# Fitting a minibinder to Neisseria glutaredoxin

How do you cover a greasy patch that has charges along its rim? This site on glutaredoxin from Neisseria mixes leucine, valine and methionine with lysine, arginine and aspartate, across a helical stretch and nearby loops. Burying hydrocarbon is generally favorable, but taking water away from a charge is costly.

The target sequence: MPNLYFYSSLCPDTPPFDAALQELGVEYEAIDITESMANLKRFLQVRDTADAYASRRGTLSVGVPVLITDDGDYVFMPDELKACFSQ

The starting minibinder, 94 residues long: GISLKEIKEKFKKLIKLFIESIPDEEIKKKLKERLKIIDSIEFDDNKEKKKENLEFLISTELDFVLANPDPEKRDELAKKYFELKEELKKEVKQ

Here is the predicted structure of the unmutated complex.
């Protein structure tokens, strides 16, 4: 399974997350949740069920950008990406 | 197609539906402030300003749909948002 990168092209947190992914050479399937209803529904199935999102459900905290690794880890911060993929 | 003024009014109606469906008062306040900004948008003959204002309308409000605690209402509003976004894209390509 590929790493999954959910993001919003409208979110100011996306550019620094993108930069970290590119610097580290991470491979992923990219899903812009603002591009289509299908993309949004893929994200919402994760957001509605995953423990990583429990505190965000029902708030303005959308929870993107996020990289979901092929091992099932949820990475929300660029610095955490460096810890996961540095080496 | 429909006019840009009509599309703007449809976006305003969509935001009012978001406000009605969200119980959090601070989120409602932010939506009401957003509604004032959208109401001030004008579509003059300047192509660059017209494009900027249309892109601002497109960028508006998906975050507030996601804040809705009711999955069925959230899906309904999201569907309306994407339908209106597609109508607006047709006008931008004119």
């Amino acid at each position: 399974m590929p790493n999954l990168y959910f993001y919003s092209s409208l979110c100011p947190d996306t550019p620094p997350f993108d930069a970290a992914l590119q610097e580290l050479g991470v491979e992923y399937e990219a899903i812009d949740i603002t591009e289509s209803m299908a993309n949004l529904k893929r994200f919402l199935q994760v957001r509605d069920t995953a423990d990583a999102y429990a505190s965000r459900r029902g708030t303005l905290s959308v929870g993107v950008p996020v990289l979901i690794t092929d091992d099932g880890d949820y990475v929300f911060m660029p610095d955490e990406l460096k810890a996961c993929f540095s080496q | 197609g429909i006019s840009l003024k009509e599309i703007k009014e449809k976006f305003k109606k969509l935001i009012k539906l978001f406000i009605e469906s969200i119980p959090d008062e601070e989120i409602k306040k932010k939506l009401k402030e957003r509604l004032k900004i959208i109401d001030s948008i004008e579509f003059d003959d300047n192509k660059e300003k017209k494009k900027e204002n249309l892109e601002f309308l497109i960028s508006t409000e998906l975050d507030f749909v996601l804040a809705n605690p009711d999955p069925e209402k959230r899906d309904e509003l999201a569907k309306k948002y994407f339908e209106l976004k597609e109508e607006l894209k047709k006008e931008v390509k004119q």

The binder meets the target mainly through its third and fourth helices, and each trial makes one substitution in the best design so far. All structures and binding effects here are computed, and none has been tested experimentally.

## 1. Lys79→Glu

Q: Binder Lys79, on helix 4, only grazes target Met37. Could Lys79→Glu weaken the interaction?

A: Unlikely; it is predicted to strengthen it, and the substitution is kept. Glu79 rests against Met37 and forms a salt bridge with target Lys41. Replacing a positive charge near that lysine with a negative one probably helps.

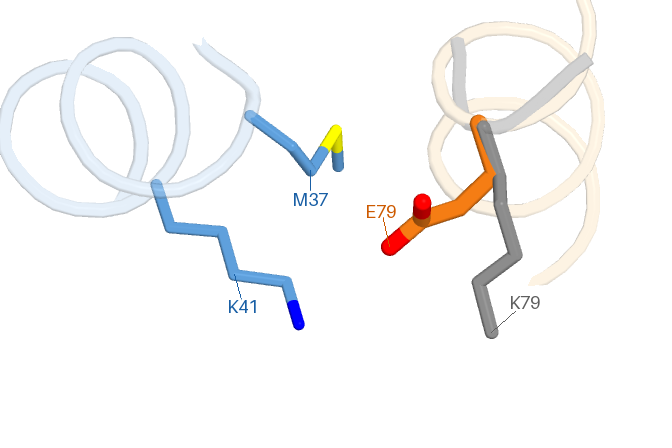
Lys79→Glu beside target Met37 and Lys41, with the old side chain gray, the new one orange and target residues blue. Here and below, any dashes link polar atoms that lie close in one sampled model; the text counts only contacts that most of the models share.

## 2. Asp63→Met

Q: Binder Asp63, on helix 3, brushes target Leu60 and Val62. Where does Asp63→Met stand against the best design so far?

A: Behind it in predicted binding, so Asp63 stays. Methionine does settle against Val62, but a longer, nonpolar side chain may suit this spot less than a short, polar one.

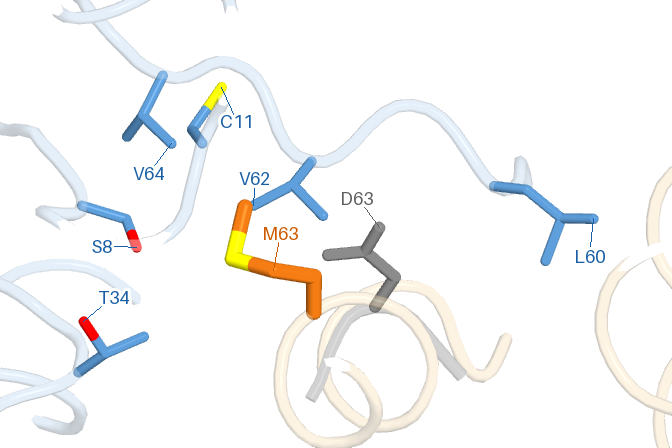
Asp63→Met with nearby target residues, including Leu60 and Val62.

## 3. Arg74→Ile

Q: Binder Arg74, on helix 4, lies against target Leu44 and forms a salt bridge with target Asp48. True or false: Arg74→Ile makes a weaker binder.

A: True, by prediction, and Arg74 stays. The variant cannot be placed reliably on the target, so its contacts are unknown. Isoleucine's inability to pair with Asp48 is a plausible cause.

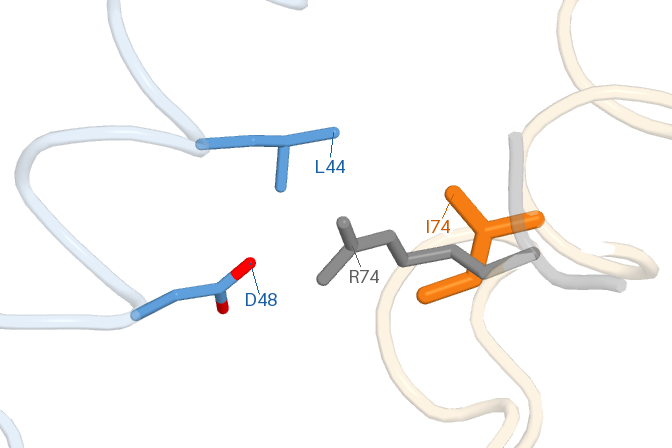
Arg74→Ile with target Leu44 and Asp48.

## 4. Leu66→Asp

Q: Binder Leu66, on helix 3, nestles among target Leu40, Leu44 and Val62, with a backbone hydrogen bond to target Arg47. Could Leu66→Asp weaken the interaction?

A: Yes, predicted binding falls sharply, and the substitution is dropped. No trustworthy bound arrangement emerges, but burying a carboxylate in this hydrophobic pocket would probably be expensive.

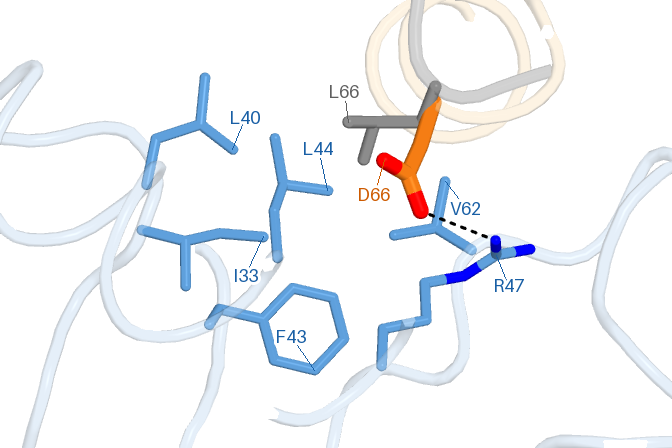
Leu66→Asp among target residues including Leu40, Leu44, Arg47 and Val62.

## 5. Phe18→Ser

Q: Binder Phe18, on helix 1, has no lasting contact with the target. Where does Phe18→Ser stand?

A: Ahead in predicted binding, so it is carried forward. Ser18 makes no steady contact either. Elsewhere, binder Ile27, Thr60 and Leu66 now meet target Thr59, Leu10 and Phe43, respectively, while binder Glu79 loses its salt bridge. Removing the bulky ring may let the helices settle differently.

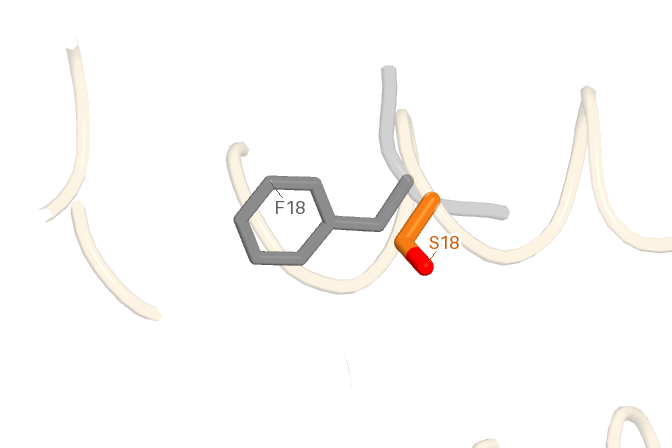
Phe18→Ser, with no target residue near enough to draw.

## 6. Asp24→Lys

Q: Asp24 sits in a binder loop without consistent target contact. True or false: Asp24→Lys weakens binding.

A: False; computed binding barely shifts, and Asp24 stays. Lys24 skims target Gly58 and Thr59, while binder Thr60 leaves target Leu10. These peripheral changes seem to amount to little.

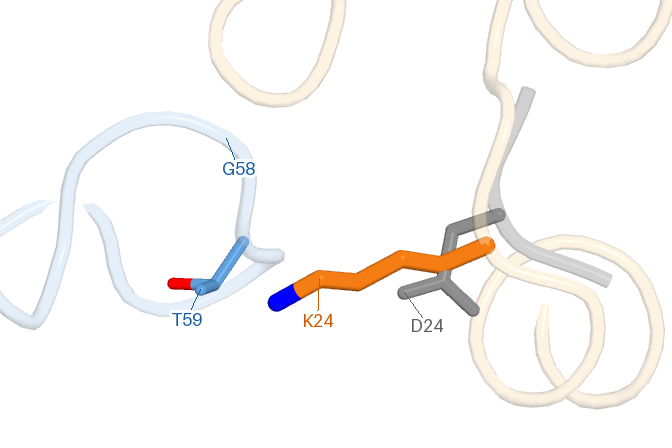
Asp24→Lys near target Gly58 and Thr59.

## 7. Leu66→Ile

Q: Binder Leu66 now touches target Leu40, Phe43, Leu44, Arg47 and Val62, and retains its backbone hydrogen bond. Could Leu66→Ile weaken the interaction?

A: Unlikely; it is predicted to strengthen it greatly, and Ile66 is adopted. It keeps the hydrogen bond and all those neighbors except Phe43. Binder Asp63 and Phe64 gain contact with target Val62 and Leu60, respectively, while binder Ile27, Lys30 and Thr60 lose contacts with target loops. Isoleucine is similarly greasy but branches nearer the backbone, which may seat helix 3 better.

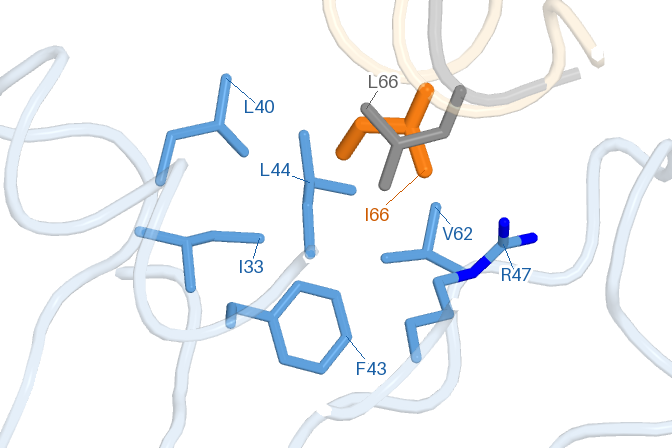
Leu66→Ile among target residues including Leu40, Phe43, Leu44 and Val62.

## 8. Asp24→Lys

Q: With Ile66 in place, binder Asp24 still lacks a steady target partner. Where does Asp24→Lys stand now?

A: Behind the best design so far in modeled binding, so it is set aside. Lys24 finds no partner either. Contacts around target Leu60 reshuffle, and binder Ile66 loses its hydrogen bond to target Arg47. The cost looks indirect, and it shows that a substitution's effect can depend on the rest of the sequence.

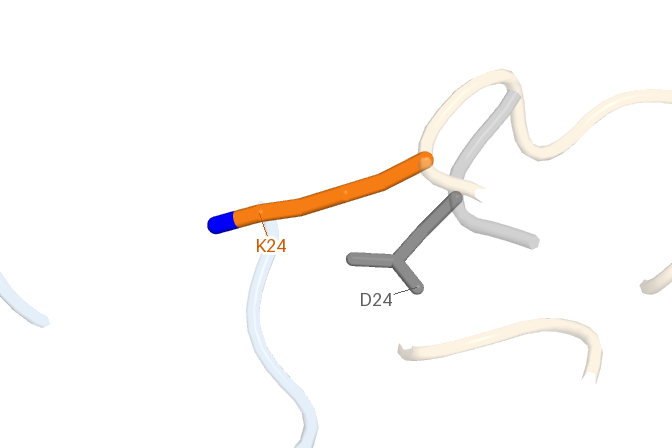
Asp24→Lys, with no target residue within drawing range.

## 9. Thr60→Glu

Q: Binder Thr60, on helix 3, no longer touches the target consistently. True or false: Thr60→Glu makes a weaker binder.

A: False; predicted binding is about the same, and Thr60 stays. Glu60 also lacks steady contact, so its charge probably remains in water.

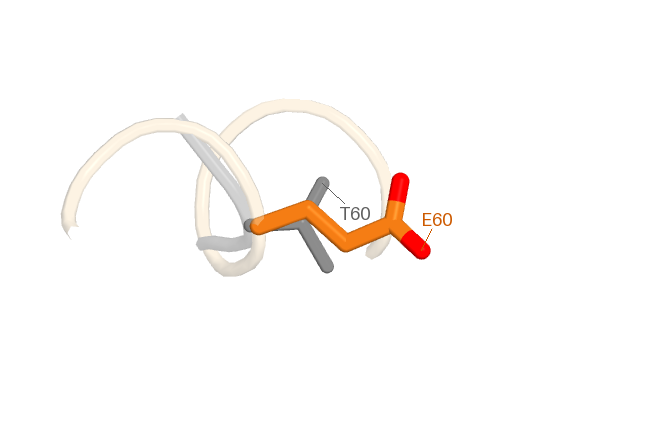
Thr60→Glu, with no target residue close enough to show.

## 10. Phe64→Lys

Q: Binder Phe64, on helix 3, leans on target Leu60. Could Phe64→Lys weaken the interaction?

A: Yes, it is expected to, so Phe64 remains. Lys64 still reaches Leu60, binder Lys30 joins it, and binder Glu79 regains its salt bridge with target Lys41. Even so, a flexible, charged chain probably covers leucine less well than an aromatic ring does.

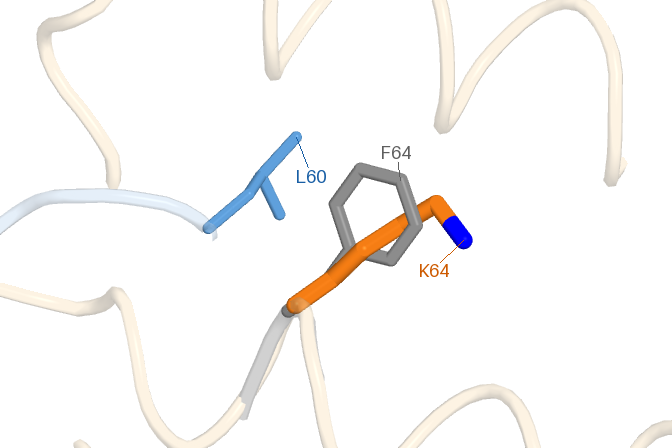
Phe64→Lys beside target Leu60.

## 11. Ala78→Val

Q: Binder Ala78, on helix 4, sits against target Met37. Where does Ala78→Val stand?

A: Far behind in predicted binding, and it is discarded. Val78 touches both Met37 and target Leu40, and binder Leu62 also reaches Leu40, but binder Ile66 loses its backbone hydrogen bond. The extra bulk may wedge the surfaces out of alignment.

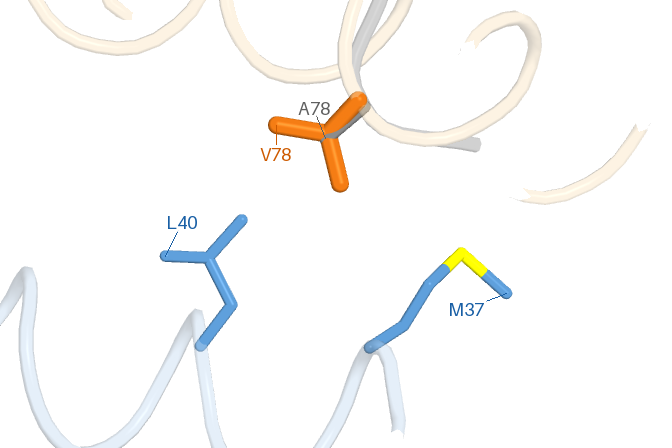
Ala78→Val with target Met37 and Leu40.

## 12. Lys85→Arg

Q: Binder Lys85, on helix 4, hydrogen-bonds to the backbone of target Thr34. True or false: Lys85→Arg weakens binding.

A: True, and the predicted loss is large, so Lys85 stays. Arginine preserves that bond and some contacts appear elsewhere, but binder Asp63 and Phe64 lose their packing and binder Ile66 its hydrogen bond. The charge is unchanged, so accommodating arginine's broader tip may be what disturbs helix 3.

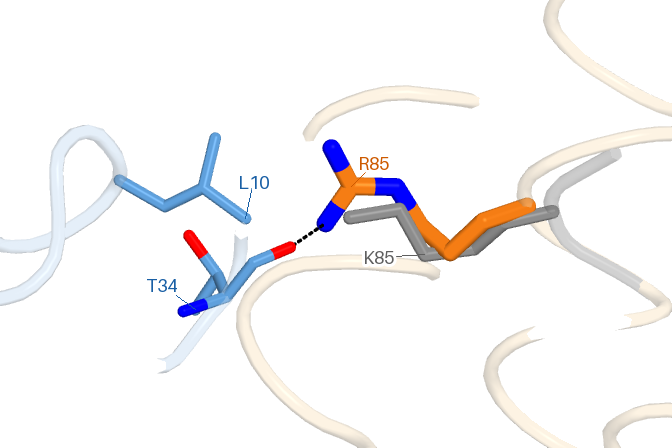
Lys85→Arg with target Leu10 and Thr34.

## 13. Arg74→Thr

Q: Binder Arg74 still lies along target Leu44 and pairs with target Asp48. Could Arg74→Thr weaken the interaction?

A: Yes, severely in the prediction, and Arg74 is retained. Thr74 hardly reaches Leu44, the salt bridge is gone, and contacts with the target loops rearrange. Taken with the isoleucine result, this suggests that the position benefits from arginine's reach and charge.

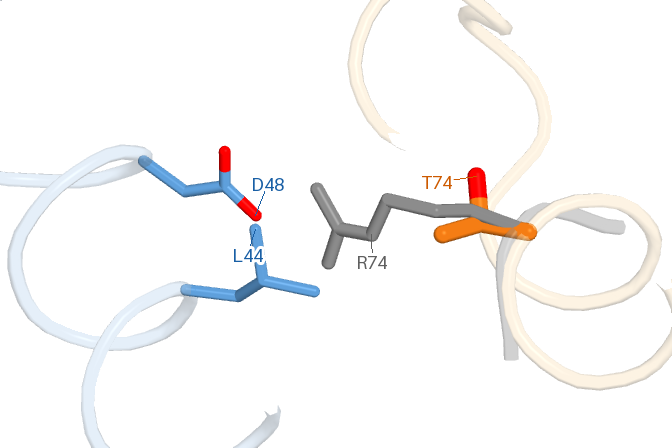
Arg74→Thr with target Leu44 and Asp48.

## 14. Ala67→Gln

Q: Binder Ala67, on helix 3, tucks against target Thr59 and Leu60. Where does Ala67→Gln stand?

A: Far behind in computed binding, so alanine stays. Gln67 touches the same residues, but binder Phe64 parts from Leu60 and binder Ile66 loses its hydrogen bond. There is probably too little room beside this loop for a long, polar side chain.

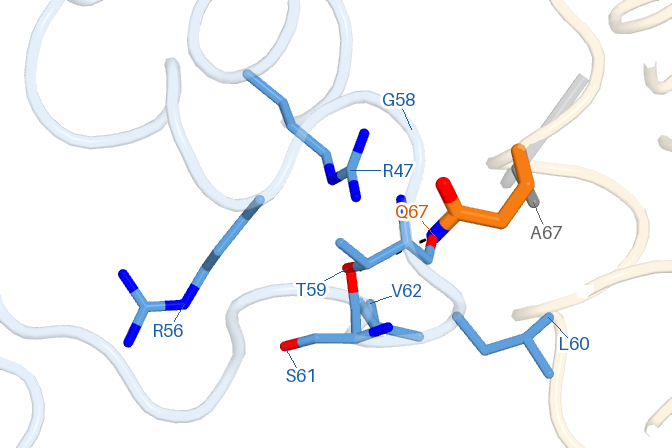
Ala67→Gln with target residues including Arg47, Thr59 and Leu60.

## 15. Ile66→Glu

Q: Binder Ile66 fits among target Leu40, Leu44, Arg47 and Val62. True or false: Ile66→Glu makes a weaker binder.

A: True; it is predicted to be much weaker and is not kept. Glu66 meets target Phe43, Leu44 and Val62 and holds the backbone hydrogen bond to Arg47, but loses Leu40. As with aspartate, the likely penalty is a charge buried among nonpolar groups.

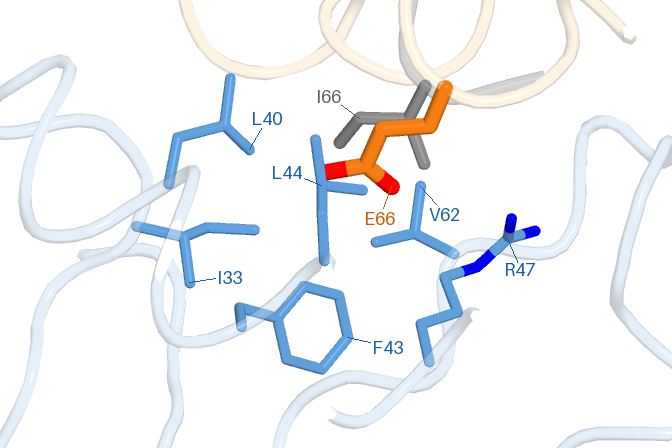
Ile66→Glu among target residues including Phe43, Leu44, Arg47 and Val62.

## 16. Asp63→Asn

Q: Binder Asp63 now rests on target Val62. Could Asp63→Asn weaken the interaction?

A: Unlikely; binding is expected to stay similar, and Asp63 remains. Asn63 makes the same contact. Given the methionine result, compact size or polarity seems to matter more here than charge.

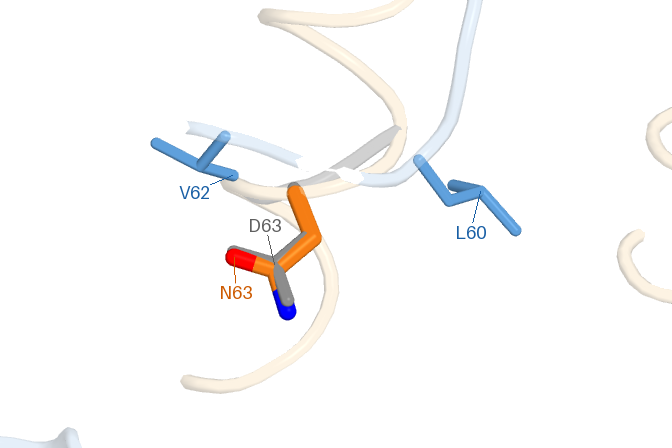
Asp63→Asn with target Leu60 and Val62.

## The resulting design

The best design overall carries Phe18→Ser/Leu66→Ile/Lys79→Glu. It is predicted to bind far better than the start, with a confidently modeled interface.

Its sequence: GISLKEIKEKFKKLIKLSIESIPDEEIKKKLKERLKIIDSIEFDDNKEKKKENLEFLISTELDFVIANPDPEKRDELAEKYFELKEELKKEVKQ

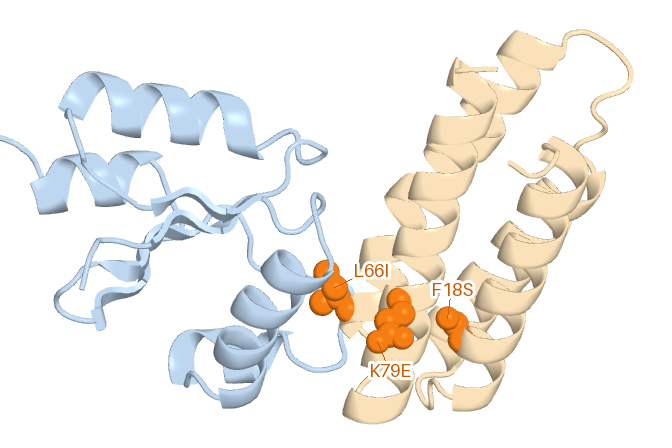
The whole final complex, with the target pale blue, the binder pale orange and side chains that differ from the start as orange spheres.

## What this target wants from a binder

The predictions favor a hydrophobic anchor at binder position 66, facing target Leu40, Leu44 and Val62, with isoleucine the best of the residues tried. Around it, they favor an aromatic ring at 64 against target Leu60, small alanines at 67 and 78, and a compact polar residue at 63. Binder Phe82 also covers target Thr34, Ser36, Met37 and Leu40, though no trial tests it.

At the rim, they favor binder Arg74 paired with target Asp48, and binder Lys85 bonded to the backbone of target Thr34. Glutamate is preferred to lysine at binder position 79, although its salt bridge does not persist, and serine at 18 appears to help indirectly.

The predictions argue against putting an acid in the hydrophobic pocket, enlarging the close-fitting alanines, or trading Arg74 for a short neutral residue. Even swapping lysine for arginine at 85 carries a large predicted cost, so a similar side chain is not necessarily a safe one.